The target is a CesT family type III secretion system chaperone from an unclassified Hydrogenophaga.

Target sequence: MKHESPPPPPHGRDAFASLINATCERVGVAPAHAWLNLDVKNHQCATFQVDGVECIVSHRSIDPDALFIHCVFGQVPEARSAEALLALLQLNMAMYGGGSPTFGADTARNLLLCVEERLQDMRAEDLGQRLEHLAMQALGWRKAWLTHA

Starting minibinder sequence: MSPEQKKQKQDRVLDLLMKMMDSKEMSEETKEEVKAKMEKIREELSKPNLSSREKMKIARKGQEDLSDFFNEKHLGTIAWILIVVFFYFLAL

Structure prediction before any mutation:
């Protein structure tokens, strides 16, 4: 019994800040350009732009092992908005459970895809890949609406 | 998310798409073509030893091919929502 187990991955505010700074280094973004709202001690937010898609990555001190990604897919469509919103609600129900992503809208009519991840499972390489994947999906959505039908 | 949970959710999203195509009175032939195209992409993404970058390239190509098919068939823009989320689960 000579080897201690590896230390648990860090969590909480310091772990989140380290993750964001490491992600900035990997993607070539100065941390000052990523970090938002430096005055909120209980809620940390950083923004990343990937291929013109904004993703907001956040952490709340009350949920120390959670991080959230809010990917801005685009605007809630004006044409056929009721049909589109119903489809989004039905899609949320089809995905429900097991930490699945959720569509939502903010007060400015931004359509968001909201993802929750465990902070201790997330490395900078993983976060970068997740942001690229979400951006690819958002661009696909925007292309579909621009060509609409 | 386990592979079984991922497939379950992919199947539920596909079922929702088929229901929406029924409500728009799409032919069984068109629905089967969509199913076949989506299953082919799922199959390609399930191959062993794919890097994350390779998976993203396959997913992007598949999304473009489906976009072309849907434009040809004049499917509604709402079906694009389901395709976007379907590929979300495939690439991860």

Every structure and binding effect described here is predicted by computation, not measured.

The binder bearing Thr77→Pro/Ile78→Val is predicted to stick to the target far worse than the running best, here the starting design. In the binder's fourth helix, Pro77 keeps threonine's contact with target Trp145 and adds Arg80, while the shorter Val78 loses target Glu83. The binder also repositions, costing its Lys9 hydrogen bonds to target Met95, Gly97 and Ser100. Neither swap can be blamed individually, and the pair is dropped.

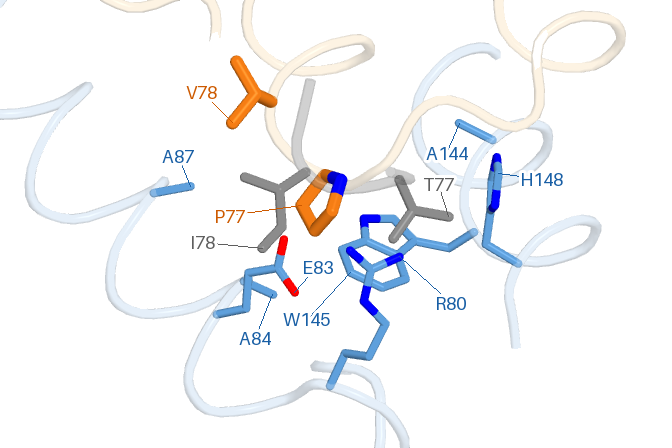
Thr77→Pro/Ile78→Val near target Arg80, Glu83 and Trp145, with old side chains gray, new ones orange and target residues blue. Each close-up shows one of several predicted models, with close polar atoms joined by dashes; the text goes by what most predictions agree on, which may be fewer bonds.

For Ser52→Phe, the predicted outcome is a gain of affinity. Serine, in the binder's third helix, only grazes target Gln129, whereas phenylalanine lies against both Gln129 and Glu132. The ring probably covers the carbon stems of these polar side chains, a surface that serine is too small to use. This variant becomes the running best.

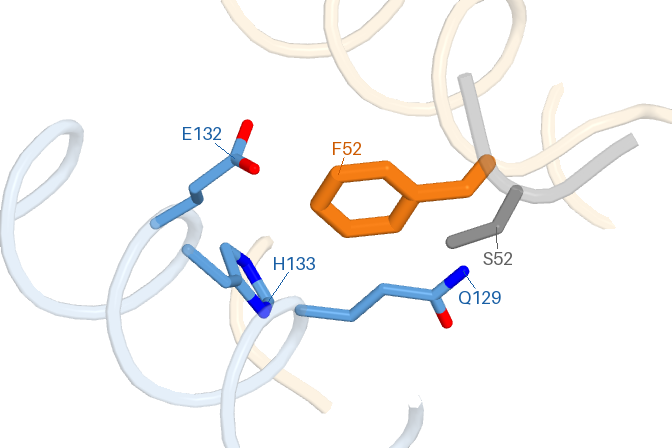
Ser52→Phe beside target Gln129, Glu132 and His133.

Ile81→Met/Tyr88→Ile/Leu90→Gly presumably leaves the binder on par with the running best in computed binding. Met81 reaches further from the fourth helix, to target Ala87 and Leu91. Ile88 exchanges tyrosine's contacts with target Met95 and Pro101 for Leu113, and Gly90 gives up a faint touch on target His133 and Gln137. Gains and losses may cancel as the binder resettles, and the swaps are not kept.

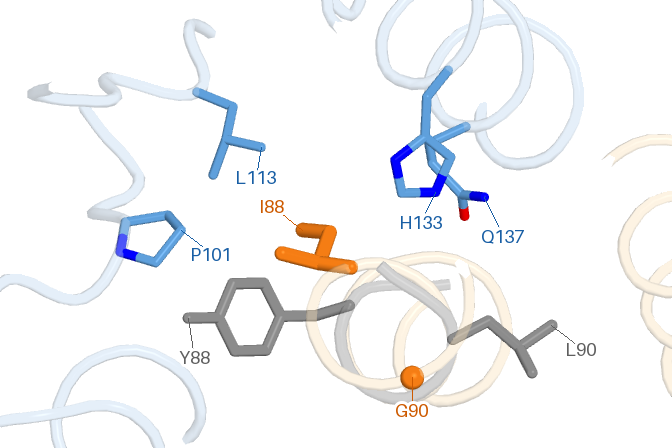
Tyr88→Ile/Leu90→Gly near target Pro101, Leu113, His133 and Gln137, with the old binder laid onto the new pose.

It seems from the prediction that the Arg53→Gln variant binds less strongly than the running best. In the third helix, arginine's salt bridge to target Glu132 becomes a neutral hydrogen bond, and the binder moves. A positive charge apparently suits this acidic neighbor better, so Arg53 stays.

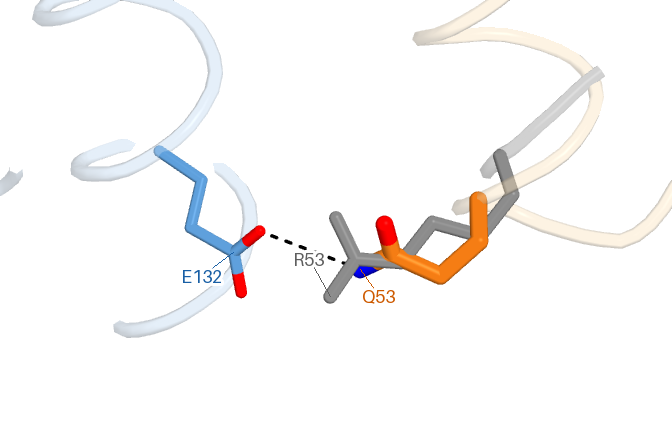
Arg53→Gln beside target Glu132.

Should the binder carry Lys24→Met, its affinity is expected to fall. Lysine, in the loop after the first helix, pairs with target Glu83, while uncharged methionine finds no lasting partner. The binder shifts and again loses hydrogen bonds from its Lys9. That movement may matter as much as the salt bridge, which also vanished in the preceding triple variant without a net penalty. Lys24 is retained.

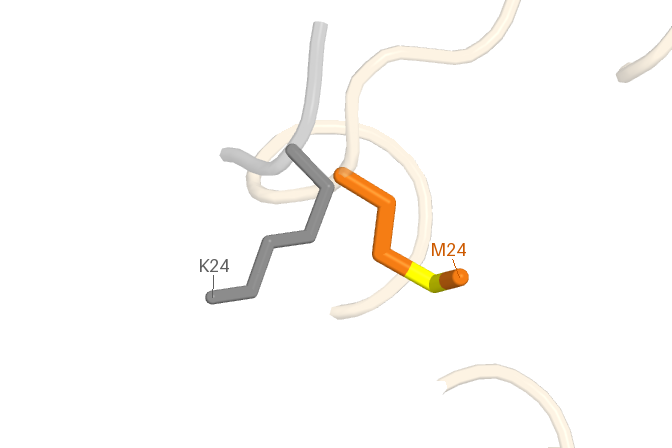
Lys24→Met, with the old binder laid onto the new pose and no target residue close enough to draw.

The binder bearing Leu16→Ala/Phe52→Tyr/Arg53→His sticks far worse than the running best in the model. Alanine in the first helix surrenders leucine's hold on target Gln90 and Leu91 and merely brushes Ala94. Tyr52 forms hydrogen bonds to target Glu132 and the Gln129 backbone, but His53 loses the salt bridge to Glu132. The new bonds evidently cannot offset the lost packing and charge, and the variant is discarded.

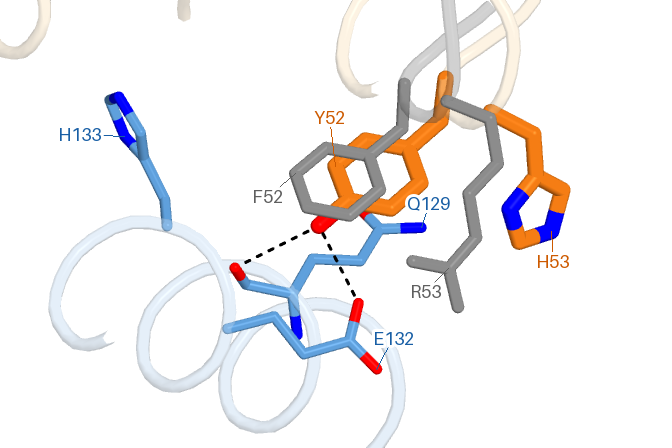
Phe52→Tyr/Arg53→His near target Gln129, Glu132 and His133.

Ala91→Ser has a predicted outcome of no change in affinity. This alanine, in the binder's tail, only skims target His133, and serine makes no persistent contact. Little seems to be at stake between these small side chains, and alanine remains.

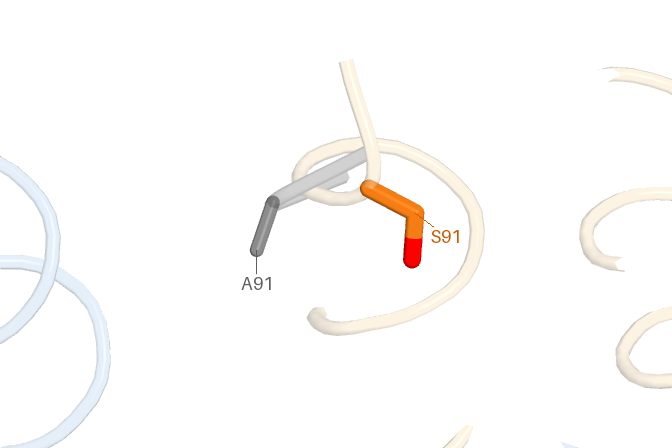
Ala91→Ser, with the old binder laid onto the new pose and no target residue within drawing range.

In terms of predicted binding, Arg60→Lys makes the binder about equal to the running best. Arginine in the third helix rests against target Met136, which lysine meets only lightly. The charge is conserved and the looser contact appears to cost little, but the swap is not adopted.

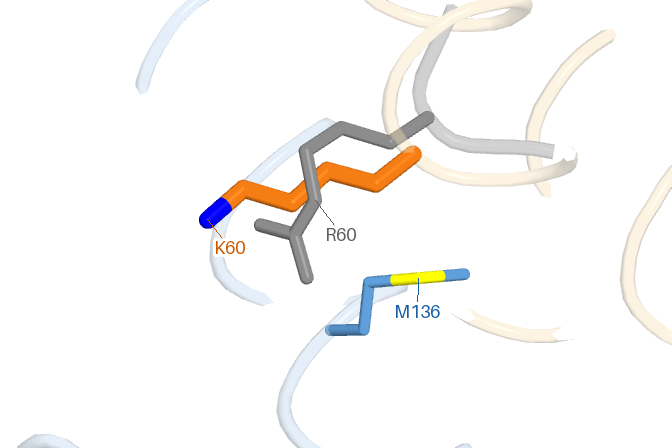
Arg60→Lys beside target Met136.

The Thr77→Pro/Ile81→Leu/Val84→Leu variant seems, as modelled, to bind more strongly than the running best. All three swaps lie in the fourth helix. Pro77 settles against target Trp145 and His148, where threonine's contacts are slight. Leu81 replaces a glancing contact with target Ala87 by packing against Leu88, Leu91 and Trp141, and Leu84 adds target Gly140 to valine's contact with Trp141. The repositioned helix probably fills this hydrophobic surface more completely, though no single swap can take the credit. All three are carried forward.

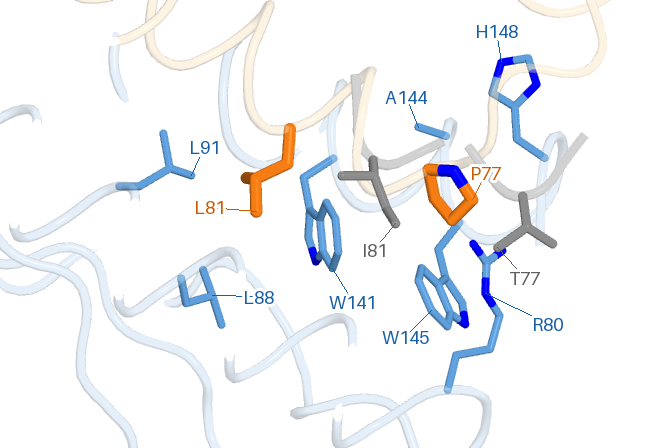
Thr77→Pro/Ile81→Leu near target Leu88, Leu91, Trp141 and Trp145, with the old binder laid onto the new pose.

Should the binder carry Lys9→Phe/Arg60→Lys, its computed affinity will drop. From the first helix, Lys9 donates hydrogen bonds to target Ser100 and the backbone of Met95 and Gly97. Phenylalanine still touches Met95 but has no donor in its side chain. Lys60 again loosens contact with target Met136, yet that swap was neutral on the earlier background, so position 9 is the likelier cause. Neither swap is kept.

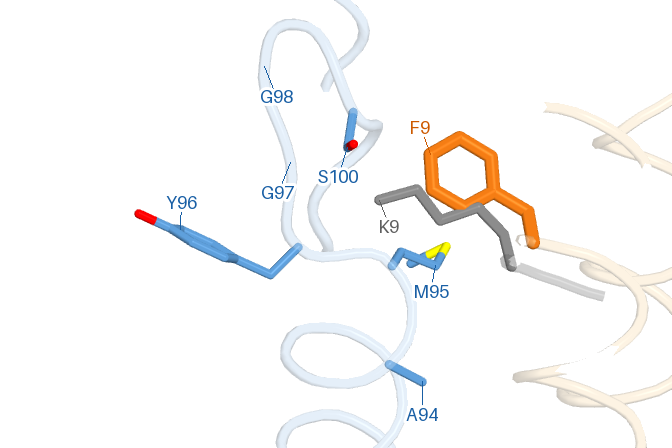
Lys9→Phe beside target Met95, Gly97 and Ser100.

The binder bearing Thr30→Ile/Ile78→Val is predicted to hold the target better than the running best. Position 30, in the second helix, has no stable target contact with either side chain. Val78 keeps target Glu83 and trades Ala84 for Ala87, while the binder's Tyr88 gains target Val115. These small changes do not clearly explain the improvement. Both swaps are kept, so Pro77 and Val78, unfavorable together at the outset, now coexist in the running best.

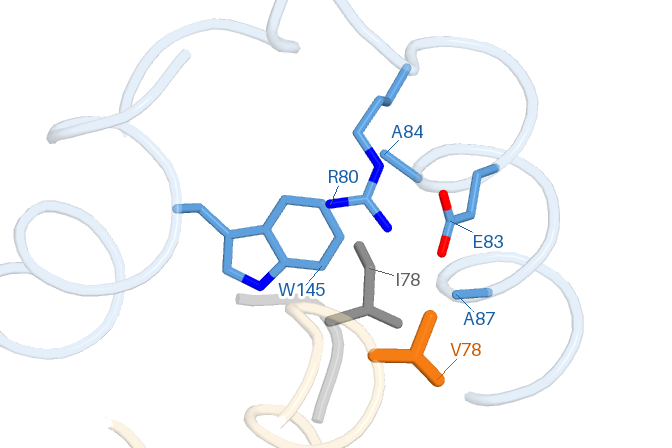
Ile78→Val near target Glu83, Ala84 and Ala87.

With Gly76→Ser, the predicted outcome is a large loss of affinity. Glycine, just before the fourth helix, makes no sustained target contact, and serine only grazes target Arg80, yet the binder changes position. The contacts give no clear reason, but the loop may need a backbone conformation that glycine adopts more easily. Gly76 stays.

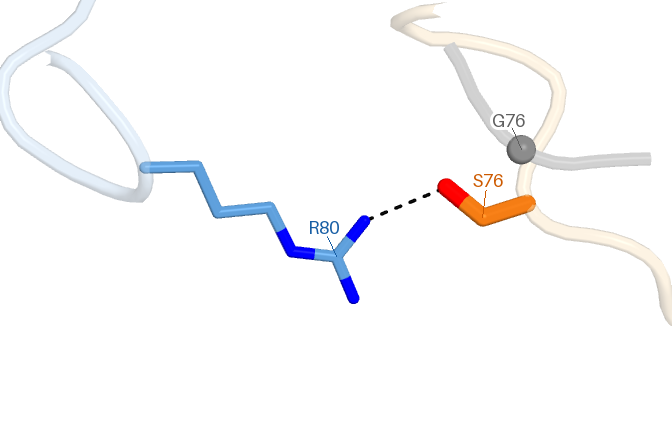
Gly76→Ser beside target Arg80.

Leu82→Val/Leu84→Arg presumably makes the binder far inferior to the running best in modelled binding. Val82 gains a contact with target Leu91 that leucine lacks. Leu84, which in the running best now nestles against target Phe73 and Phe103, gives way to an arginine lying along Gln137 and Gly140. A charged group is probably ill suited to that aromatic pocket, and the pair is rejected.

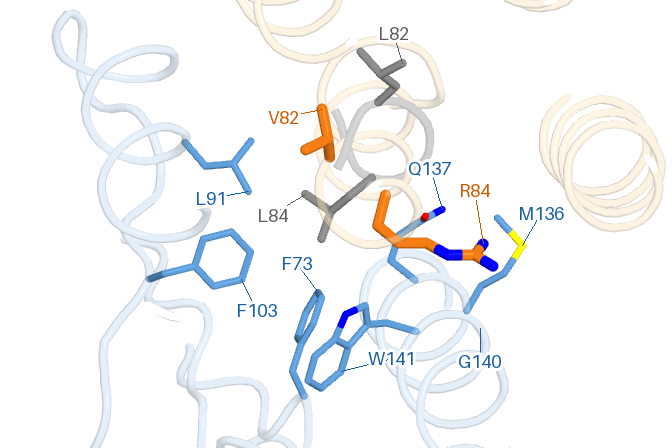
Leu82→Val/Leu84→Arg near target Phe73, Leu91, Phe103, Gln137 and Gly140.

It appears from the computation that the Lys7→Arg/Met26→Tyr/Ala91→Val variant binds more weakly than the running best. Binder positions 7 and 26 have no regular target partner before or after, and Val91 gains target His133. The binder's Met1 and Val13 lose contacts while its Lys9 gains some, but nothing at the swapped positions explains the decline. None is carried forward.

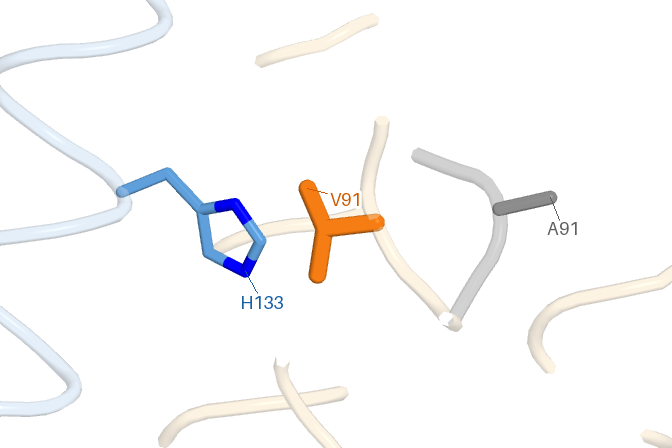
Ala91→Val beside target His133, with the old binder laid onto the new pose.

Should the binder carry Leu84→Arg alone, its affinity is expected to fall steeply. Arginine again abandons target Phe73 and Phe103 for Gln137 and Gly140. This swap is therefore sufficient for a large predicted loss, probably because it leaves the pocket without a nonpolar occupant. Leu84 remains.

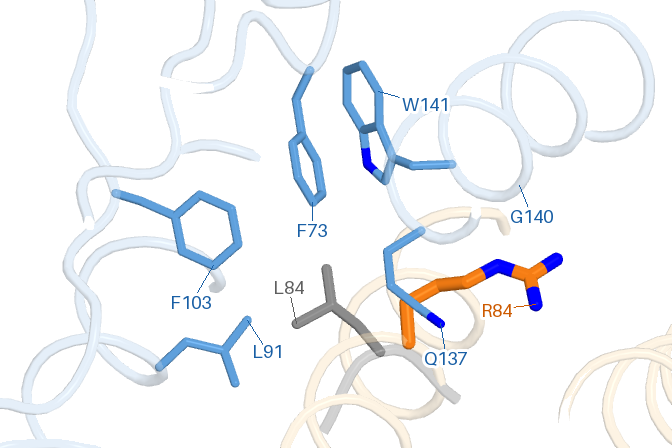
Leu84→Arg near target Phe73, Phe103, Gln137 and Gly140.

The binder bearing Met20→Leu/Gln63→Thr/Trp80→Phe is modelled as sticking far worse than the running best. Leu20 loses methionine's contact with target Gln90. Thr63, in the third helix, loses both glutamine's packing against target Met136 and its hydrogen bond to that residue's backbone. Phe80 preserves tryptophan's contact with target Ala144. Insufficient reach at positions 20 and 63 is a plausible cause, though the swaps are not separated, and all are dropped.

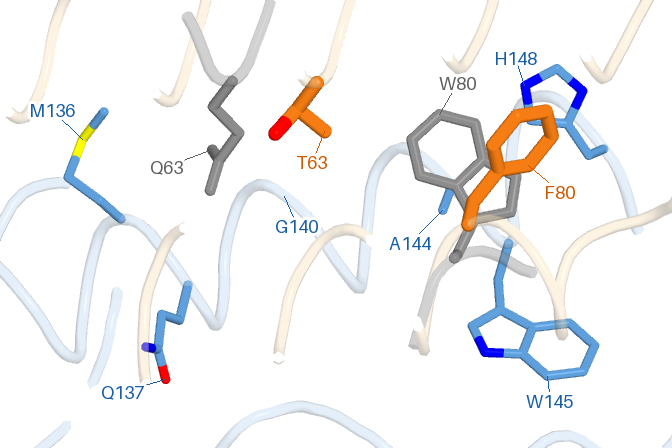
Gln63→Thr/Trp80→Phe near target Met136 and Ala144.

For Arg12→Lys/Leu84→Lys, the prediction is a large loss of affinity. Lys12, in the first helix, fails to reproduce arginine's hydrogen bond to the backbone of target Ala94. Lys84 leaves target Phe73 and Phe103 and touches only Gly140. This agrees with the pocket disfavoring a positive charge, although position 12 may contribute. Neither swap is retained.

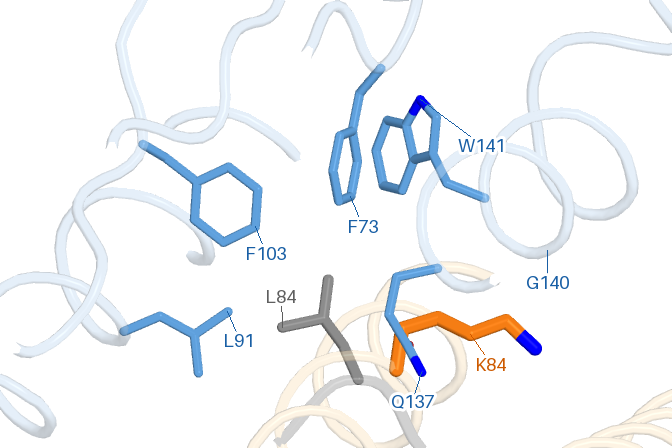
Leu84→Lys near target Phe73, Phe103 and Gly140.

In terms of computed binding, Leu17→Val/Leu84→Met/Phe87→Trp makes the binder far inferior to the running best. The shorter Val17 no longer reaches target Leu91, and Met84 keeps target Phe73 but loses Phe103. Phe87 lies against target Met136 and Gln137, with a backbone hydrogen bond to His133, whereas the bulkier tryptophan only skims His133 and Gln137. All three replacements are hydrophobic, suggesting that shape matters as well as polarity. The variant is set aside.

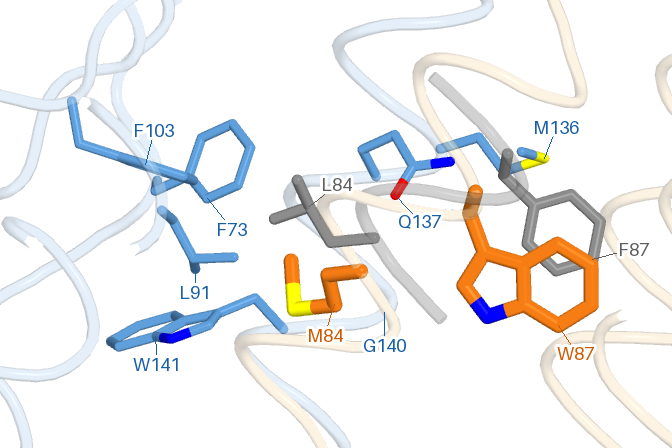
Leu84→Met/Phe87→Trp near target Phe73, Phe103, Met136 and Gln137.

The best design overall carries Thr30→Ile/Ser52→Phe/Thr77→Pro/Ile78→Val/Ile81→Leu/Val84→Leu. It is predicted to bind far better than the starting design, with a confidently modelled interface.

Final sequence: MSPEQKKQKQDRVLDLLMKMMDSKEMSEEIKEEVKAKMEKIREELSKPNLSFREKMKIARKGQEDLSDFFNEKHLGPVAWLLILVFFYFLAL

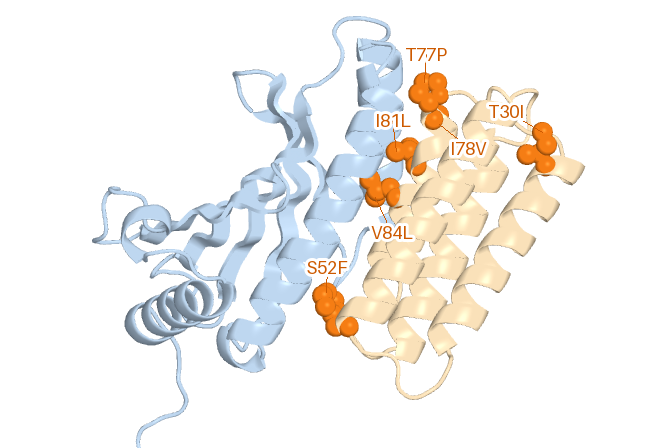
The whole final complex, with the target pale blue, the binder pale orange and side chains that differ from the start as orange spheres.

The predictions favor a binder whose fourth helix fits closely into the target's hydrophobic surface. Binder position 84 is best served by leucine against target Phe73 and Phe103, and Leu81 covers target Ala87, Leu91 and Trp141. Pro77 and Val78 suit the start of this helix, though only in the right surroundings. At its far end, the binder's Phe87 lies against target Met136 and Gln137, and its Tyr88 against target Pro101, Leu113, Val115 and Leu134.

Around this core, the predictions favor an aromatic ring at binder position 52, over target Gln129 and Glu132, and a long polar side chain at 63 that reaches the target Met136 backbone. The first helix appears to need hydrogen bond donors at 9 and 12 for target Ala94, Met95 and Ser100, and sizable nonpolar side chains at 16, 17 and 20. Positive charges at 24 and 53 are preferred to the replacements tried, although their salt bridges do not persist in the final model, where the binder's Arg60 pairs with target Glu132.

The clearest things to avoid are a positive charge at binder position 84 and the replacement of Gly76 by serine. With less certainty, since these swaps came in groups, the predictions also disfavor shortening the side chains at 16, 17, 20 and 63 or enlarging the ring at 87.